A helix-borne tyrosine is the landmark of this site on super-infection exclusion protein B from Gammaproteobacteria, a surface that mixes hydrophobic side chains, charged ones and polar loops.

Target sequence: MGITALTSGTLLAIESISYMWNRVTDSIYSRKFKNSSLERLNKLDPSEKSVLREFYLQGQNSLKLPMDHPVVAGLINVGILQLIGQHGRRSVAGMLFSMKISDFVRENLTYDLLDLPNGEPSHQEIEFLKSNRPPFMNSIFREESLFNGW

The starting minibinder has 67 residues: SEEAKEILKKAVRRRNFFRELFLGLPPGYDPENPDELSPEQILDVIQTALNPAERKALRAAVEAAAQ

Every structure and outcome here reflects a computer model's view of the interface, and none comes from an experiment. The starting design has no reliable placement on the target. Each design adds mutations to the running best and is compared with it, and all mutations are in the binder.

Design 1 makes Arg14Met, Asp44Thr and Glu54Arg, one in each helix, with no starting contacts to go by. The set is predicted to impair binding and is dropped. This binder also lacks a dependable position, so contacts cannot explain the difference.

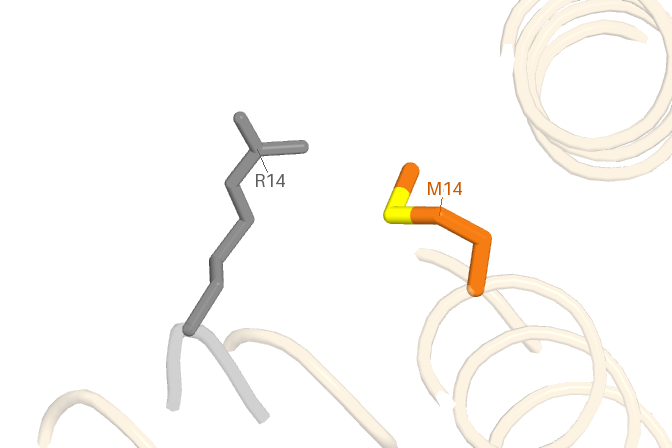
Arg14Met, with the old binder laid onto the new pose, the old side chain gray and the new orange; target residues, blue in close-ups, are too distant to appear. The close-ups each come from a single predicted structure, whose polar contacts are dashed; the discussion ignores those that don't recur across predictions.

Design 2 changes two loop leucines of the still unplaced binder, through Leu23Ala and Leu50Met. The pair is expected to help, and this becomes the running best. A defined complex appears, with Ala23 against target Gln58 and Met50 grazing target Tyr111. Either mutation could be responsible.

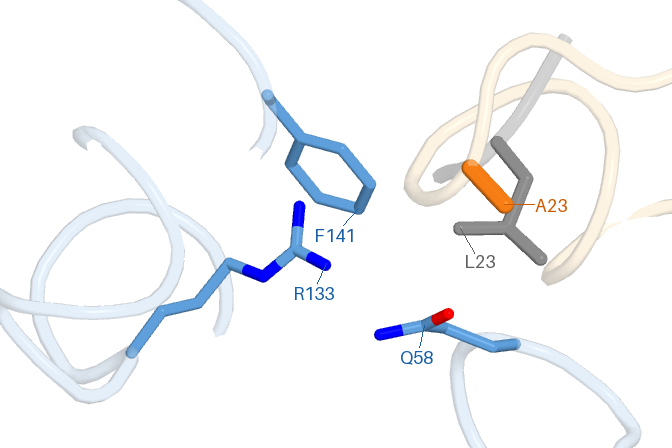
Leu23Ala beside target Gln58, Arg133 and Phe141.

Design 3 makes only Phe18Tyr, in helix 1, where the phenylalanine rests on target Leu57. It is predicted to improve binding and is kept. Tyr18 holds the same contact, while binder Glu63 comes near the like-charged target Glu15. The hydroxyl may suit a partly exposed position, but no new hydrogen bond accounts for the gain.

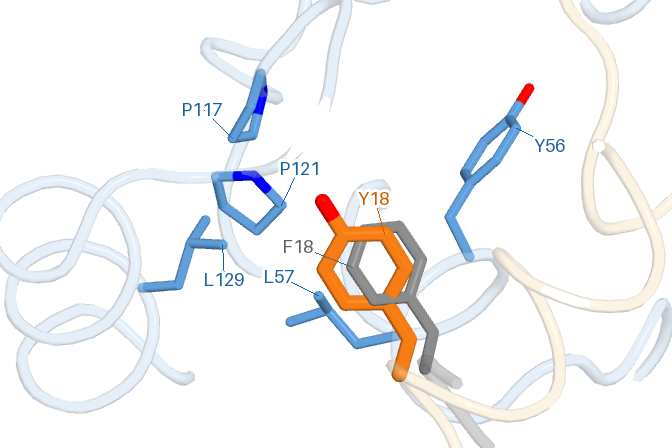
Phe18Tyr among target Tyr56, Leu57, Pro121 and Leu129.

Design 4 combines Arg14Ile, Phe22Trp and Glu63Ala. Arg14 lies against target Tyr111 and hydrogen-bonds to it and to the Asn118 backbone. Phe22, in helix 1, nestles among target Leu57, Leu129, Lys130 and Arg133, its backbone bonding to that arginine, and Glu63 sits near target Glu15. The combination is expected to hurt badly and is discarded. The binder loses its defined placement, so lost arginine bonds or an oversized ring at position 22 probably outweigh any relief of charge repulsion.

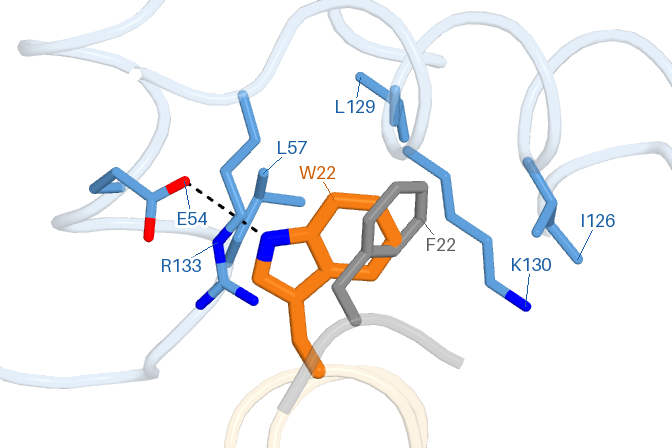
Phe22Trp with target Leu57, Leu129, Lys130 and Arg133.

Design 5 brings Lys5Glu in helix 1 and Ala23Leu and Leu25Val in the following loop. Lys5 has no lasting partner, Ala23 meets target Gln58, and Leu25 brushes target Gln60. These mutations are predicted to improve binding, and all carry forward. The restored Leu23 reaches target Phe141 as well as Gln58, while Glu5 and Val25 make no steady contact. Binder Tyr18 gains target Pro121 and binder Thr48 gains target Phe55. The Glu63 charge pairing disappears, as does a backbone hydrogen bond between binder Arg19 and target Leu57. Broader hydrophobic packing is a plausible cause, which suggests that alanine was not what design 2 needed.

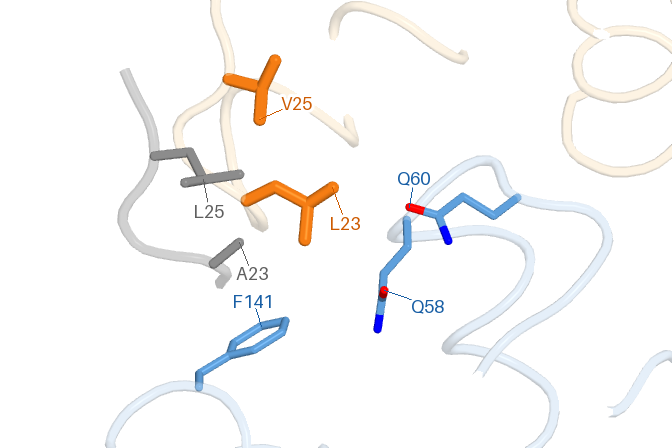
Ala23Leu and Leu25Val near target Gln58, Gln60 and Phe141.

Design 6 tries Glu5Leu, Thr48Asn and Arg55Ile. Glu5 is free of the target, Thr48 in helix 2 sits on target Phe55, Gly59 and Gln60, and Arg55 in helix 3 hydrogen-bonds to the backbone of target Arg106. The changes are expected to hurt, so the running best stands. In a shifted pose, Asn48 touches target Gln60 and Asn61 and bonds to the latter's backbone, while Leu5 and Ile55 engage nothing. Binder Arg19 gains a bond to target Gln60, but binder Asp44 and Gln47 lose contacts with Asn61. The new bonds apparently fail to repay those losses.

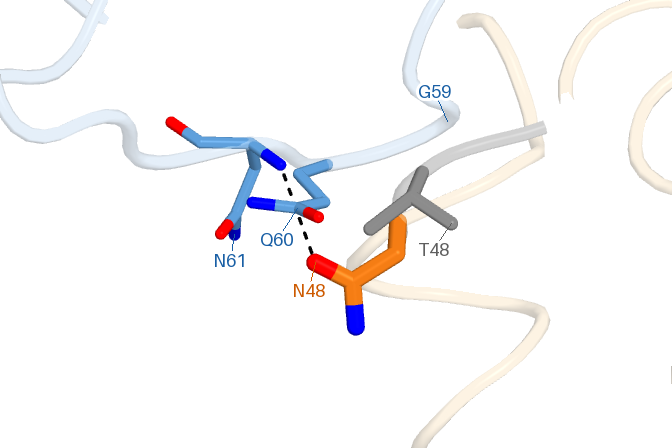
Thr48Asn by target Gly59, Gln60 and Asn61, with the old binder laid onto the new pose.

Design 7 introduces Pro34Asp and Ala49Ile in loops and Ala66Pro in helix 3. Of the old residues only Ala49 engages the target, through a backbone hydrogen bond to Tyr111. The set is predicted to impair binding greatly and is set aside. Ile49 keeps that bond and the other two stay out of contact, but binder Met50 loses its backbone bond to Tyr111 and binder Arg19 leaves target Gly59. These losses seem small for the effect, so removing a loop proline or putting one in a helix may also disturb the fold.

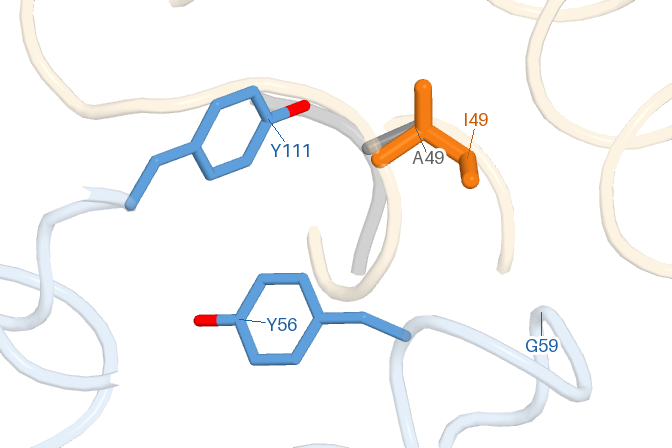
Ala49Ile with target Tyr56, Gly59 and Tyr111.

Design 8 consists of Tyr18Ser, Leu58Ile and Arg59His. Tyr18 lies against target Leu57, Pro121 and Leu129, whereas the two helix 3 residues have no regular contact. Expected to hurt severely, the design is not kept. No trustworthy complex emerges, plausibly because serine cannot cover the hydrophobic patch under the ring, though the helix 3 changes may contribute.

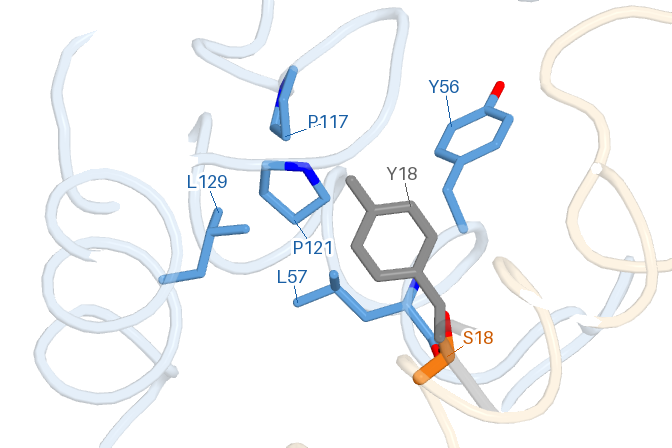
Tyr18Ser facing target Leu57, Pro121 and Leu129.

Design 9 pairs Gly24Pro in the first loop with Asp44Glu and Gln47Glu in helix 2. Gly24 has no steady partner, and Asp44 hydrogen-bonds to the side chain and backbone of target Asn61. Gln47 leans on Asn61 and bonds through its own backbone to target Arg106. The trio is predicted to improve binding greatly and joins the running best. Pro24 meets target Phe141, and Glu44 lies along target Gly59, Gln60 and Asn61, keeping the backbone bond. Glu47 hydrogen-bonds to Asn61 and forms a salt bridge with Arg106, despite the nearby target Asp103. Binder Leu21 loses target Lys130. A stiffer loop, longer reach and complementary charge could each contribute.

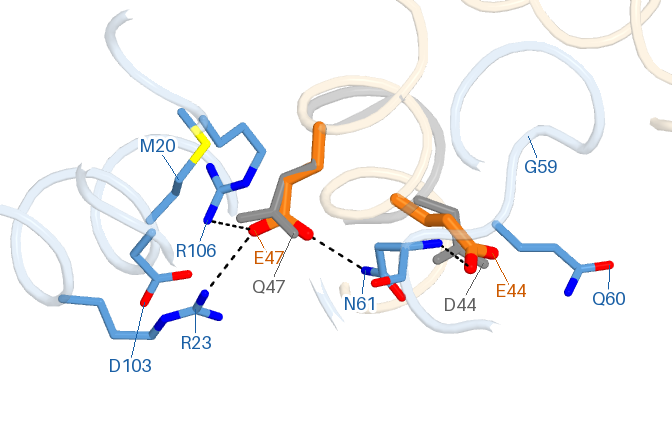
Gln47Glu and Asp44Glu with target Gly59, Gln60, Asn61, Asp103 and Arg106.

Design 10 makes Tyr18Ile, Pro39His and Val62Phe. Tyr18 now covers target Leu57 and Pro121, while Pro39 in helix 2 and Val62 in helix 3 have no stable contacts. The mutations are expected to hurt a great deal and are dropped. The binder can no longer be placed with confidence. Branched isoleucine may be a poor substitute for a flat ring, although its effect is not isolated.

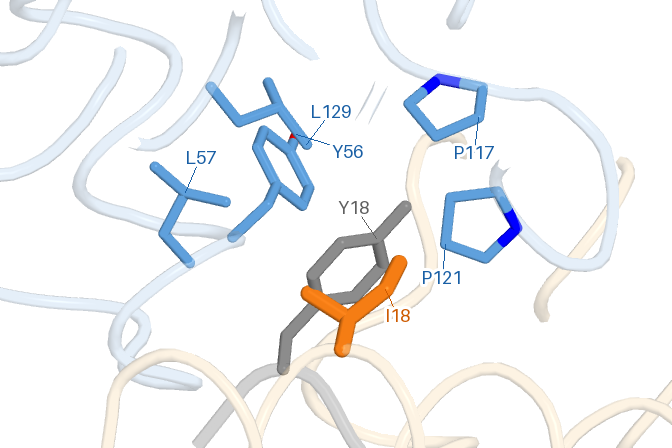
Tyr18Ile beside target Tyr56, Leu57 and Pro121.

Design 11 puts Phe17Tyr and Arg19Tyr into helix 1. Phe17 contacts target Pro121 and Ile126, and Arg19 runs along target Gln58 and Gly59, hydrogen-bonding to the Gln58 backbone. The pair is predicted to impair binding sharply and goes no further. The docking becomes uncertain, perhaps because tyrosine cannot reproduce the arginine's bond, or because a hydroxyl at position 17 meets a nonpolar surface.

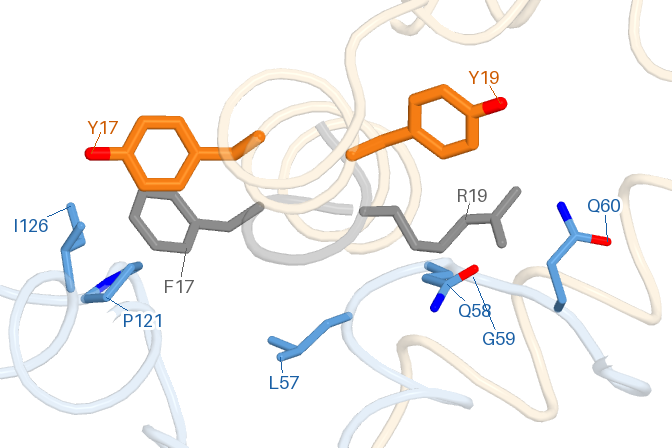
Arg19Tyr and Phe17Tyr with target Gln58, Gly59, Pro121 and Ile126.

Design 12 alters the same helix with Leu8His, Arg19Asn and Phe22Lys. Leu8 has no steady contact, Arg19 holds target Gln58 and Gly59, and Phe22 fills the pocket between target Leu57 and Leu129. This is expected to hurt heavily, leaving the running best unchanged. No clear binding mode remains. Lysine would bring charge into a largely nonpolar pocket, and asparagine probably falls short of the arginine's reach.

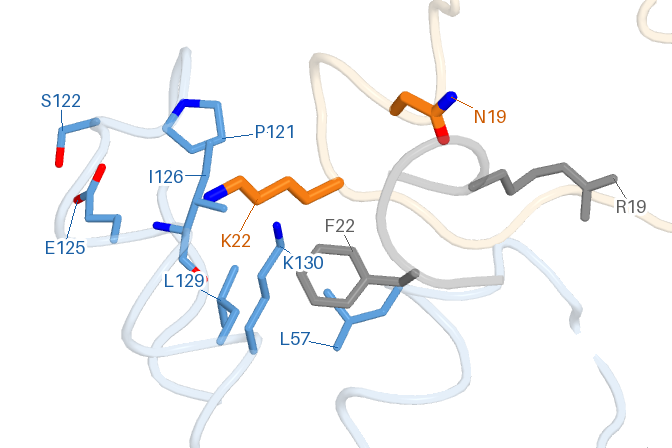
Phe22Lys and Arg19Asn laid onto the earlier design's pose, with target Leu57, Ile126, Leu129 and Lys130.

Design 13 carries Glu5Asp, Leu8Pro and Arg15Lys, again in helix 1. Only Arg15 touches the target, lying on Gly59 and hydrogen-bonding to its backbone. Predicted to impair binding strongly, the set is rejected. The model finds no convincing placement. Proline may break the helix, and lysine may not match arginine's hydrogen-bonding geometry.

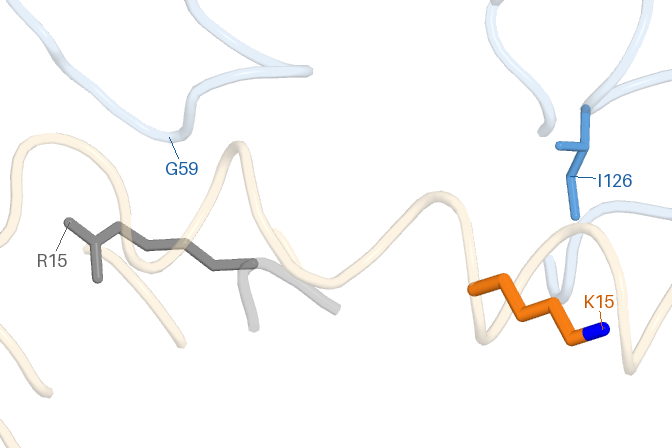
Arg15Lys laid onto the earlier design's pose, with target Gly59 and Ile126.

Design 14 changes neighbours in helix 2, with Leu43Glu and Glu44Pro. Leu43 has no regular partner, while Glu44 spans target Gly59 to Asn61. The two are expected to hurt and are not retained. Neither new residue holds the target, and the pose moves. Binder Arg14 and Tyr18 pick up target Tyr56, binder Leu21 leaves target Ile126, and binder Glu47 trades its side-chain contacts with target Asn61 for a backbone bond. A looser grip on that target loop is the likely cost.

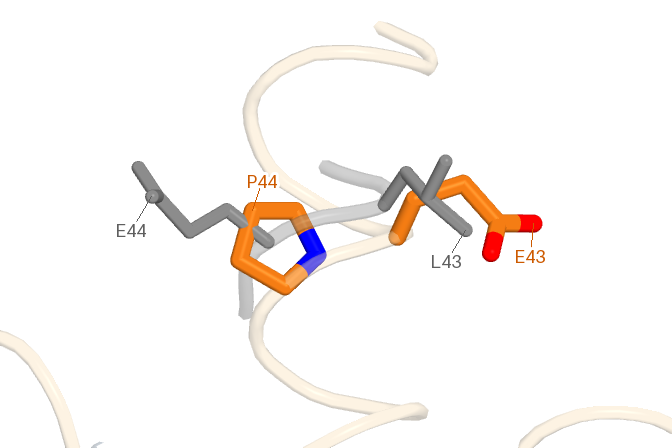
Glu44Pro and Leu43Glu, with the old binder laid onto the new pose and no target residue near enough to draw.

Design 15 installs Arg14Trp and Pro24Trp, where the old residues rest on target Tyr111 and Phe141 respectively. The pair is predicted to impair binding severely and is discarded. With no settled complex to inspect, the cause is uncertain, but either bulky ring could crowd the interface.

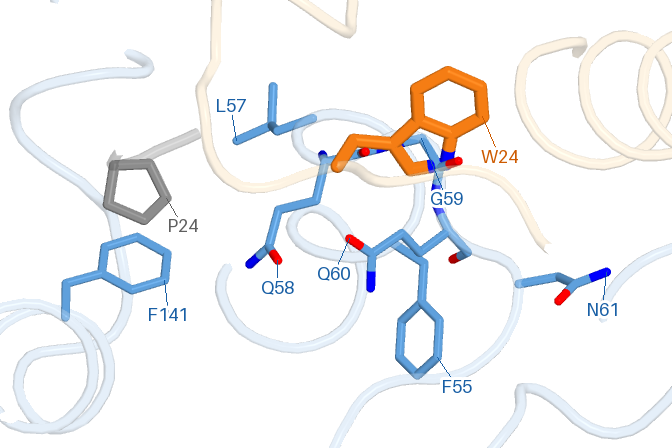
Pro24Trp laid onto the earlier design's pose, near target Gln58, Gln60 and Phe141.

Design 16 joins Phe22Trp to Ile42Phe and Leu43Tyr. Phe22 occupies its pocket by target Leu57 and Leu129, and the helix 2 residues lack lasting contacts. The mutations are expected to hurt greatly, and none is kept. As in design 4, the placement becomes unreliable. The shared tryptophan is the natural suspect, though new rings in helix 2 could also upset the binder's own packing.

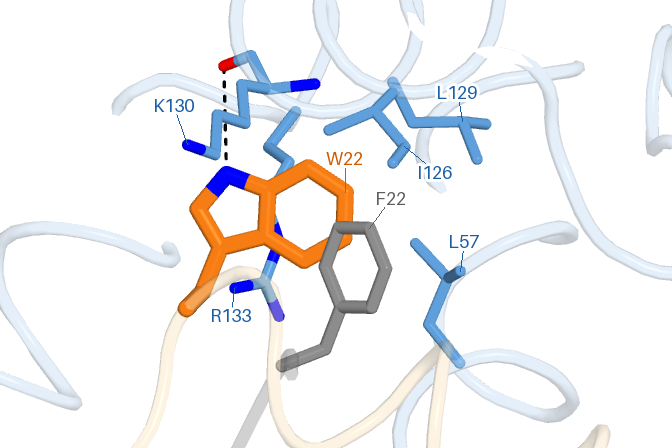
Phe22Trp amid target Leu57, Ile126, Leu129, Lys130 and Arg133.

Design 17 makes Glu5Gln, at a position without steady contact, and Phe22Leu, at the ring held by target Leu57, Leu129, Lys130 and Arg133. It is predicted to impair binding by a wide margin and is dropped. The complex is again poorly defined. Since designs with leucine, lysine or tryptophan here all fare badly, the pocket probably favors phenylalanine's size and shape over hydrophobicity alone.

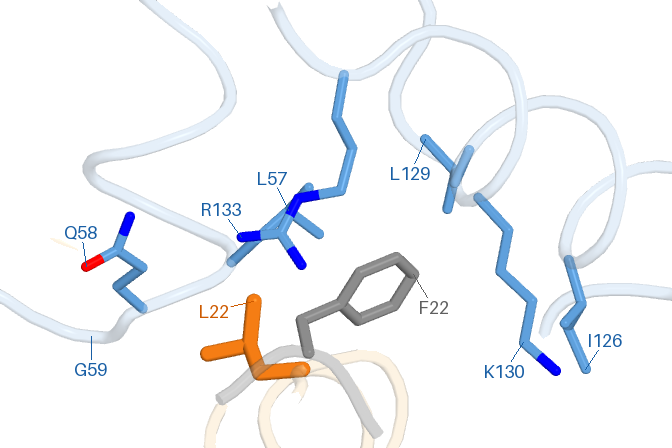
Phe22Leu with target Leu57, Leu129, Lys130 and Arg133.

The overall best is design 9, which is predicted to bind far better than the start and has a confidently modelled interface. It carries Lys5Glu, Phe18Tyr, Gly24Pro, Leu25Val, Asp44Glu, Gln47Glu and Leu50Met, with Leu23 restored.

Final sequence: SEEAEEILKKAVRRRNFYRELFLPVPPGYDPENPDELSPEQILEVIETAMNPAERKALRAAVEAAAQ

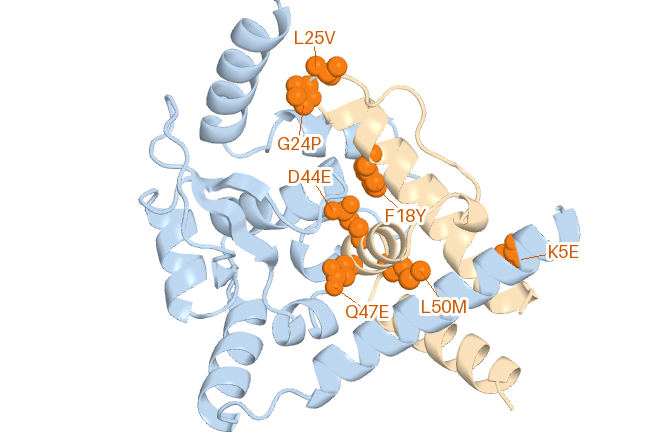
The whole final complex, with the target pale blue, the binder pale orange and side chains that differ from the start as orange spheres.

The predictions favor a binder whose first helix lays a hydrophobic face over target Leu57, Pro121, Ile126 and Leu129. That means phenylalanine at binder positions 17 and 22, leucine at 21 and tyrosine at 18, the only gain traced to a single mutation. Binder arginines 15 and 19 bond to the target backbone at Gly59 and Gln58, and binder Leu23 and Pro24 extend the packing to target Gln58 and Phe141.

On the polar side, they favor binder glutamates at 44 and 47, facing target Asn61 and Arg106, with threonine at 48 against target Phe55 and arginine at 55 reaching the Arg106 backbone. Target Tyr111 is held by binder Arg14, Asn51 and the backbone of positions 49 and 50, while binder Pro52 covers target Glu107 to Thr110.

The changes to avoid are inferred from combined mutations: replacing binder Phe22, removing the ring at 18, exchanging the interface arginines, adding tryptophan at the interface, and introducing proline into a helix.